The binder covers a mixed surface on a DUF6894 domain-containing protein from Rhizobiaceae: a long stretch with a run of acidic residues, a helix bearing both charged side chains and methionines, and a neighboring loop with arginines.

Target sequence: MPRFFFHILTRTNIIRDEEGTDLTDLGAARSEAIKDARGMMSMAIREGRDLSHRHIEICDAVGTLLLKVAFSEAYEPGD

Starting nanobody (VHH): QVQLVESGGGSVQAGGSLRLSCAASGSSFSILRLGWYRQAPGKQRELVAAISSGFYTSYADFVKGRFTISRDNAKNTVYLQMNSLKPEDTAVYYCKAQDYLLLDDDDDYDYWGQGTQVTVSS

Structure prediction before any mutation:
């Protein structure tokens, strides 16, 4: 099962994922990243904080960037 | 601020089992990435197991199915069930959490417990 690394890019920093997560494929990794972003934004909003500028970089075990997910993708576009 | 307190360590004979617990406070536990690390005397701290907010896991190769990480979000607790213990597993075991709610200019997103000793006798 491949291991994916979910680094969080803030305005000034990178919060690195040192542990990784074993997931079936990149689609599963994207779904996990979306759920993580949604959870973080939900908690941040309750504390009056806006994290929508952050991104998650999904990397493989050798550090290759596979996908970049904006926190703003965690909610449906619309009204 | 996240505070982590490990428990469940102790001495056991080879082949035995232990269950470590790590209680977290002062955080939004359900979104934390959580892990267990260990450090034997004279060695570097090494990853044992990690668990995502979505309950997905990763394990170090030396675990070989002997350990299981789990989390209980209702109790703000992460666990490490250790079976088939070997003398080589003797170490201080540390709980780690990464708090993603910190503002942009913070430089330490990692929180560590004080550790719990596991000793496995042959």
């Amino acid at each position: 099962m491949p291991r994916f690394f979910f680094h969080i890019l803030t305005r000034t920093n990178i919060i690195r994922d040192e542990e990784g997560t074993d997931l079936t494929d990149l689609g599963a990794a994207r779904s996990e990243a979306i759920k993580d972003a949604r959870g973080m934004m939900s908690m941040a909003i309750r504390e009056g904080r806006d994290l929508s500028h952050r991104h998650i970089e999904i990397c493989d075990a050798v550090g290759t960037l596979l996908l970049k997910v904006a926190f703003s993708e965690a909610y449906e576009p619309g009204d | 601020q996240v505070q982590l307190v490990e428990s469940g360590g102790g001495s056991v004979q080879a082949g035995g089992s232990l269950r470590l617990s790590c209680a977290a406070s002062g955080s939004s536990f359900s979104i934390l990435r959580l892990g267990w690390y260990r450090q034997a005397p004279g060695k570097q701290r090494e990853l044992v197991a990690a668990i995502s907010s979505g309950f997905y896991t990763s394990y170090a190769d030396f675990v070989k199915g002997r350990f299981t990480i789990s989390r209980d979000n209702a109790k703000n607790t992460v666990y490490l069930q250790m079976n088939s213990l070997k003398p080589e597993d003797t170490a201080v075991y540390y709980c780690k959490a990464q708090d993603y709610l910190l503002l942009d200019d913070d430089d330490d997103y990692d929180y560590w417990g004080q550790g719990t000793q596991v000793t496995v006798s042959s």

Residues are numbered sequentially along each chain rather than by an antibody scheme, and belong to the binder unless identified as the target's. The structures are modeled, so every effect on binding is a prediction, not a measurement. Each variant is compared with the parent sequence, the best design up to that point.

## Variant 1: S53D

What does S53D in CDR2 do?

Prediction: Predicted affinity decreases. S53 hydrogen-bonds to target D36, whereas aspartate puts a negative charge near target E32 and D36. S52 also loses its bond to target E32. Repulsion from the acidic helix face is the likely cause.

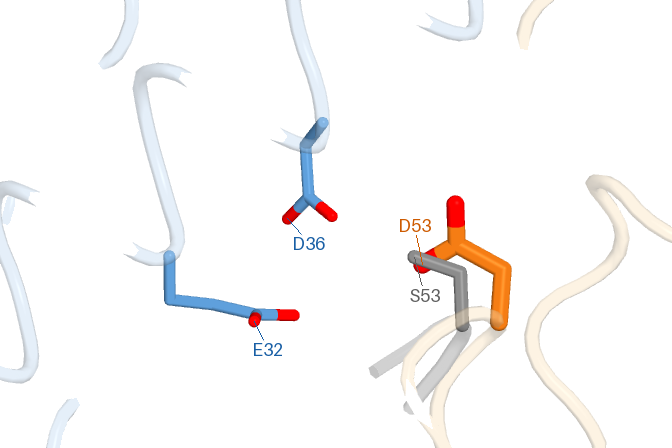
S53D beside target E32 and D36, with the old side chain gray, the new one orange and target residues blue. Each close-up shows one of several predicted models, with close polar atoms joined by dashes; the discussion ignores those that don't recur across predictions.

## Variant 2: S58N

How does S58N in CDR2 fare?

Prediction: The edit lowers predicted affinity. Like serine, asparagine rests against target R3 and hydrogen-bonds to the backbone of target E19 and G20. However, T57 loses its backbone bond to target D22, suggesting that the larger side chain shifts its neighbor.

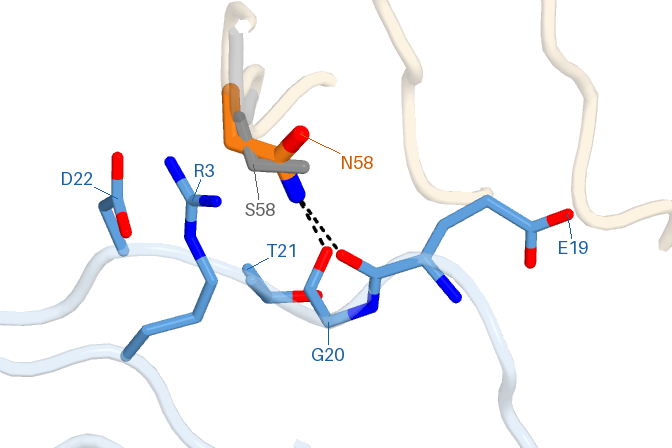
S58N with target R3 and E19 to D22.

## Variant 3: I31S

What follows from I31S in CDR1?

Prediction: Predicted affinity falls. Isoleucine lies against target G39, M40 and M43, while serine reaches only M43. R33, S52 and S53 each lose a hydrogen bond, although Y109 gains contact with target N13. A small polar group probably covers this nonpolar patch poorly.

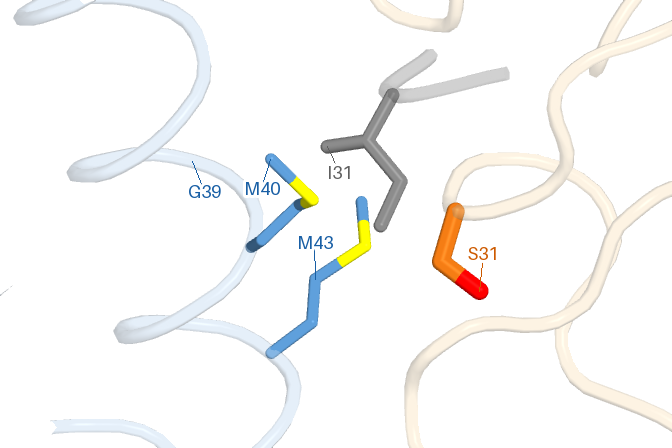
I31S with target G39, M40 and M43.

## Variant 4: G54N

What is the effect of G54N in CDR2?

Prediction: Predicted affinity increases, and the edit is carried forward. Glycine only grazes target E32. Asparagine hydrogen-bonds to target E32 and D36 and packs against E32 and K35, plausibly because its amide can donate bonds to acids without adding charge. Meanwhile, R33 trades its bond to target T21 for one to the backbone of target F6.

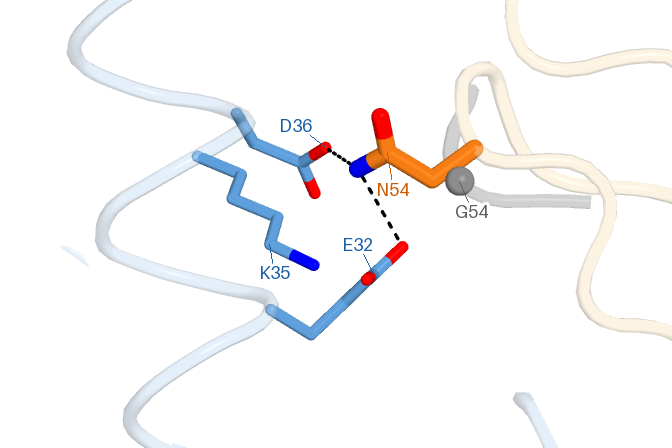
G54N with target E32, K35 and D36.

## Variant 5: A50I

How does A50I in CDR2 compare?

Prediction: Predicted affinity decreases sharply. Alanine sits against target E19, which Y37, L47 and K96 also surround. The variant has no reliable modeled binding arrangement, so its contacts are unknown, but a branched side chain may crowd this glutamate.

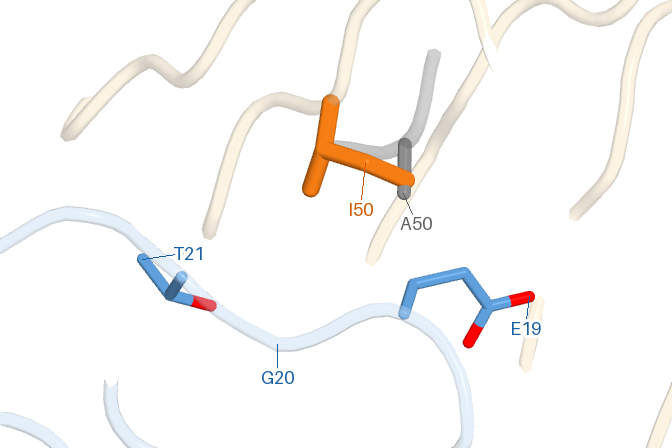
A50I with target E19, G20 and T21.

## Variant 6: R33K

What happens with R33K in CDR1?

Prediction: Predicted affinity stays about the same, and the parent sequence is retained. Arginine contacts target D17 and bonds to the backbone of target F6. Lysine instead forms a salt bridge with target D17 and bonds to the backbone of target G20. Either positive side chain seems to suit this acidic loop.

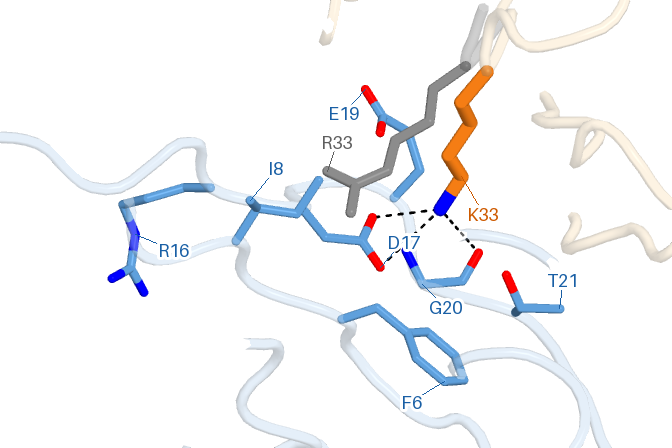
R33K with target F6, I8, R16, D17 and E19 to T21.

## Variant 7: Y109F

How does Y109F in CDR3 affect binding?

Prediction: Removing the hydroxyl reduces predicted affinity. Both rings lie against target I15, and phenylalanine also contacts target N13. The tyrosine bonds to target N13 in the starting design but not in this parent sequence, so the contacts leave the decrease unexplained.

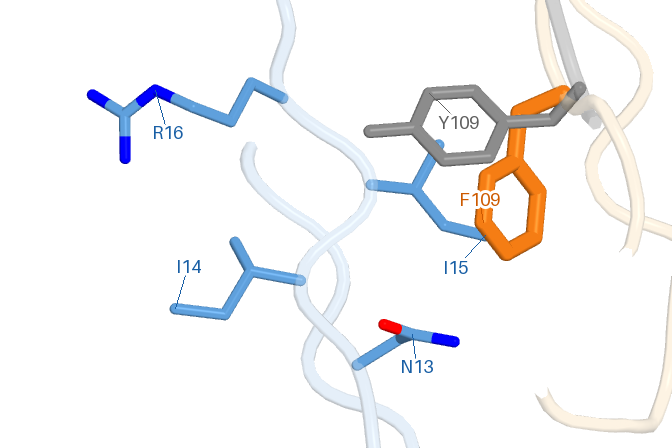
Y109F with target N13 to R16.

## Variant 8: S30E

What does S30E in CDR1 do?

Prediction: The result is a decrease in predicted affinity. Serine brushes target M43, and glutamate finds no lasting partner. R33 switches its bond from the target F6 backbone to target T21. An unpaired negative charge may be unfavorable near this acid-rich surface.

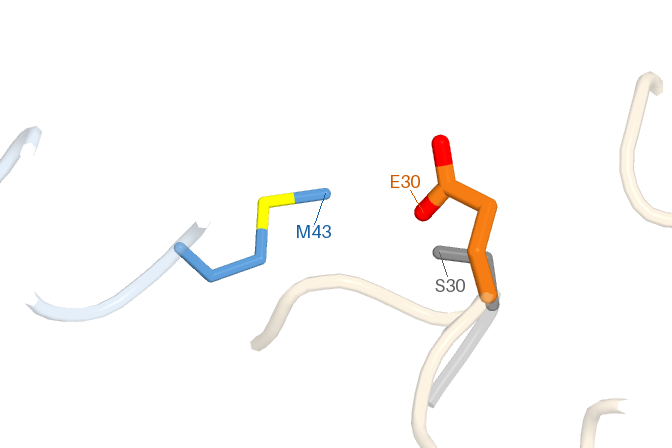
S30E with target M43.

## Variant 9: S52R

How does S52R in CDR2 fare?

Prediction: Predicted affinity decreases. Arginine replaces serine's bond to target E32 with salt bridges to target D17 and D36, a bond to T21, and packing on F6 and T21. But S53 loses its bond to target D36, and N54 no longer packs against target E32 and K35. The long side chain apparently disrupts more than it adds.

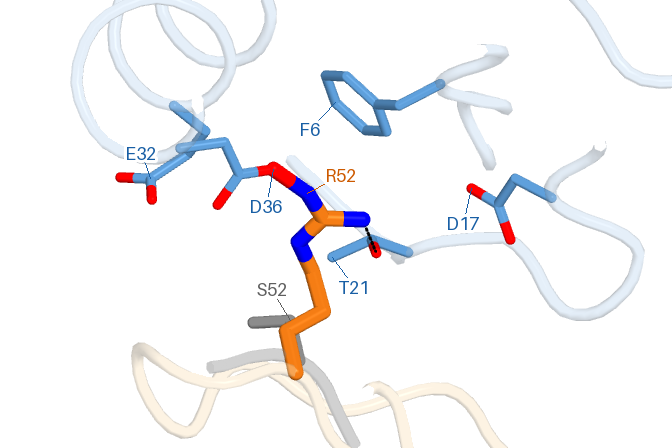
S52R with target F6, D17, T21, E32 and D36.

## Variant 10: S28W and Y59W

What follows from pairing S28W in CDR1 with Y59W in CDR2?

Prediction: Together they lower predicted affinity. Position 28 still touches target M43, and the backbone at 59 still bonds to target R3. The larger rings gain no new partners, but the contacts neither explain the loss nor assign it to one edit.

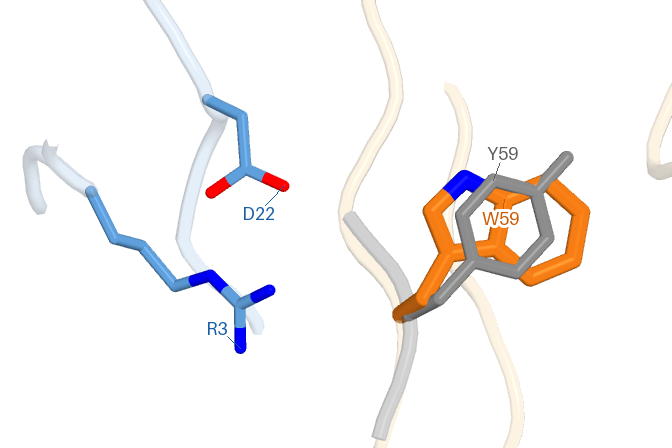
Y59W with target R3 and D22.

## Variant 11: S52D and S53I

What is the effect of S52D with S53I, both in CDR2?

Prediction: Predicted affinity drops. The serines' bonds to target E32 and D36 disappear: D52 brings a like charge near both acids, and I53 scarcely reaches D36. I31 also loses target M43, and R33 shifts toward target E19 and G20. Repulsion and lost hydrogen bonds could both contribute, as the edits are not tested separately.

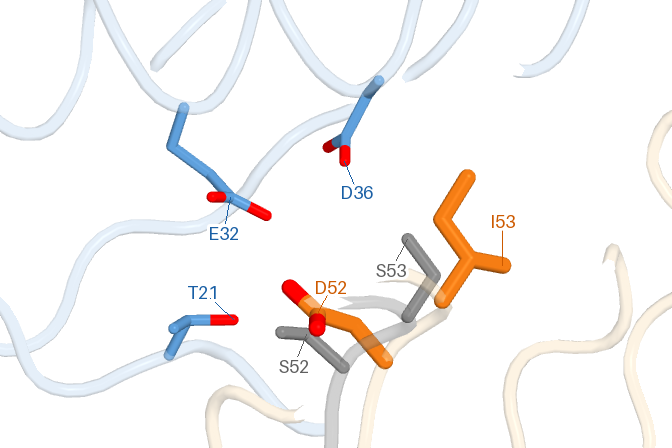
S52D and S53I with target T21, E32 and D36.

## Variant 12: S53T and L103P

How does S53T in CDR2 with L103P in CDR3 compare?

Prediction: Predicted affinity increases, and both edits join the parent sequence. Threonine preserves the hydroxyl bond to target D36. Leucine only skims target R54, and proline skims both R49 and R54. R33 gives up its target F6 bond and D17 packing, gaining a salt bridge to target E19 and bonds to T21 and the G20 backbone. Proline may stiffen CDR3, but neither edit can be credited alone.

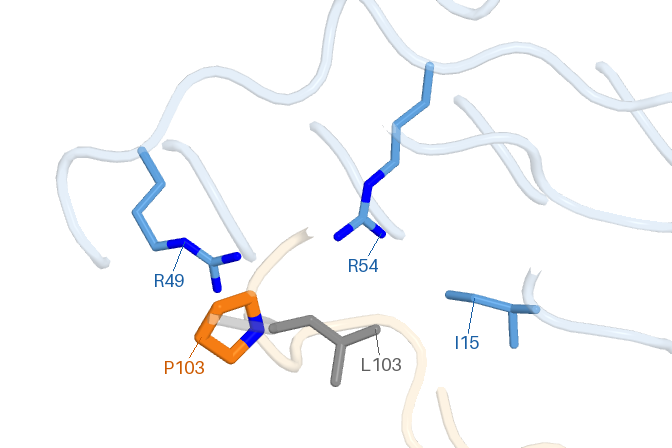
L103P with target I15, R49 and R54.

## Variant 13: S58I

What happens with S58I in CDR2?

Prediction: Predicted affinity goes down. Isoleucine lies against target R3 and E19 to D22, but cannot make serine's bonds to the target backbone. R33 and S52 lose hydrogen bonds too. Considered alongside S58N, this suggests that the site favors a side chain both small and polar.

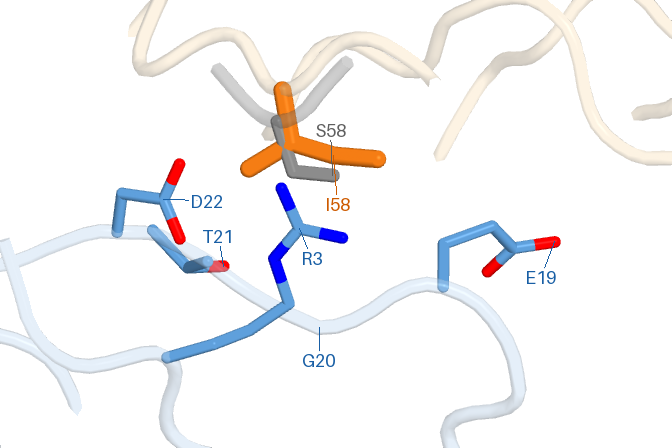
S58I with target R3 and E19 to D22.

## Variant 14: R33K

What does R33K in CDR1 do in the current parent sequence?

Prediction: Predicted affinity is essentially unchanged, and arginine stays. Lysine keeps the salt bridges to target D17 and E19 while losing the bonds to target G20 and T21. Charge probably matters more here than those extra hydrogen bonds.

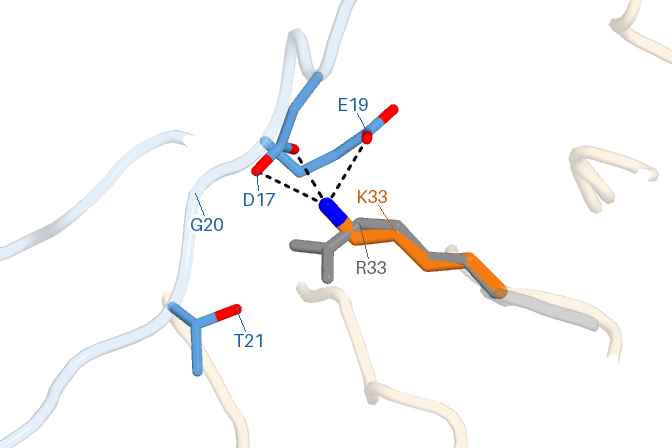
R33K with target D17 and E19 to T21.

## Variant 15: N54A

How does N54A in CDR2 affect binding?

Prediction: Alanine decreases predicted affinity. Asparagine bonds to target E32 and packs against E32 and K35, while alanine hardly reaches E32. Y56 also loses contact with target E32, and L101 with target M40. Like glycine, alanine seems too short and lacks the bonding amide.

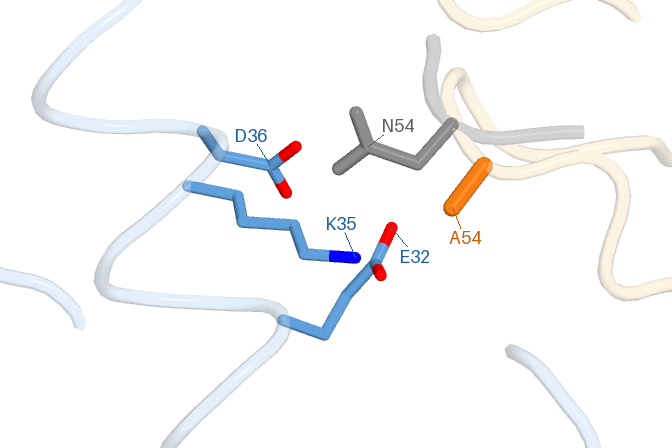
N54A with target E32, K35 and D36.

## Variant 16: L102Y

What follows from L102Y in CDR3?

Prediction: Predicted affinity declines. Tyrosine rests against target R49, but the backbone bond from position 102 to target R54 is gone. L101 loses target M40, and R33 exchanges its target G20 and T21 bonds for one to F6. The ring may pull the loop out of position.

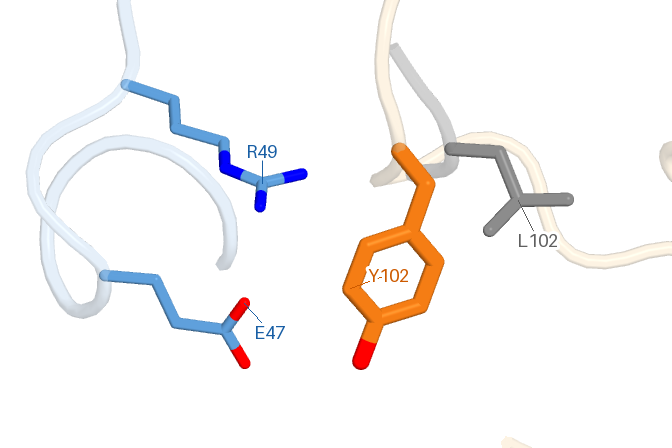
L102Y with target E47 and R49.

## Variant 17: Y100Q

What is the effect of Y100Q in CDR3?

Prediction: Predicted affinity increases, and the edit is kept. Glutamine retains tyrosine's packing on target I8 and M40 and its backbone bond to target R54. Contact with target I15 disappears, as does that of L101 with target A44. A slimmer side chain might fit more easily, but the contacts do not account for the gain.

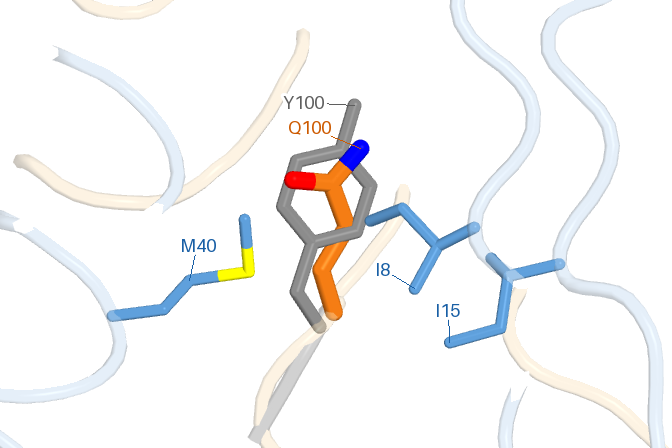
Y100Q with target I8, I15 and M40.

## The resulting design

The best design carries S53T, G54N, Y100Q and L103P. Its predicted affinity is far higher than that of the starting nanobody, and its interface is modeled with confidence.

Final sequence: QVQLVESGGGSVQAGGSLRLSCAASGSSFSILRLGWYRQAPGKQRELVAAISTNFYTSYADFVKGRFTISRDNAKNTVYLQMNSLKPEDTAVYYCKAQDQLLPDDDDDYDYWGQGTQVTVSS

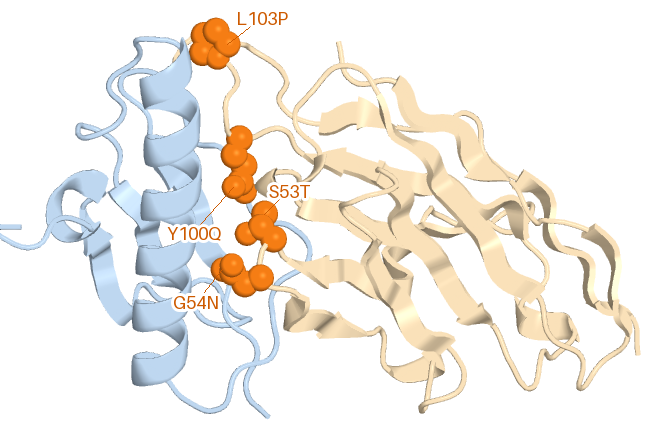
The final complex, with the target pale blue, the binder pale orange and side chains that differ from the start as orange spheres.

## What this target wants

At the target's acidic loop, the predictions favor positive charge: arginine or lysine at 33 facing target D17 and E19, supported by K96 and Y37. They also favor small residues nearby, alanine at 50 and serine at 58, with the T57 backbone paired to target D22.

At target E32 and D36, they favor compact, neutral hydrogen-bond donors: serine at 52, serine or threonine at 53, and asparagine at 54.

Toward the target's methionines, isoleucine is preferred to serine at 31, although L101 and Q100 supply the packing in the final model. CDR3 also holds on through backbone bonds from positions 100 to 102 to target R49 and R54, and through D104 salt bridges to target R11 and R54. Tyrosine is preferred to phenylalanine at 109, against target I15.

The predictions argue against acids facing the acidic helix or at 30, and against added bulk at 50, 52, 58 and 102. New contacts at an edited residue often fail to raise predicted affinity when its neighbors lose theirs.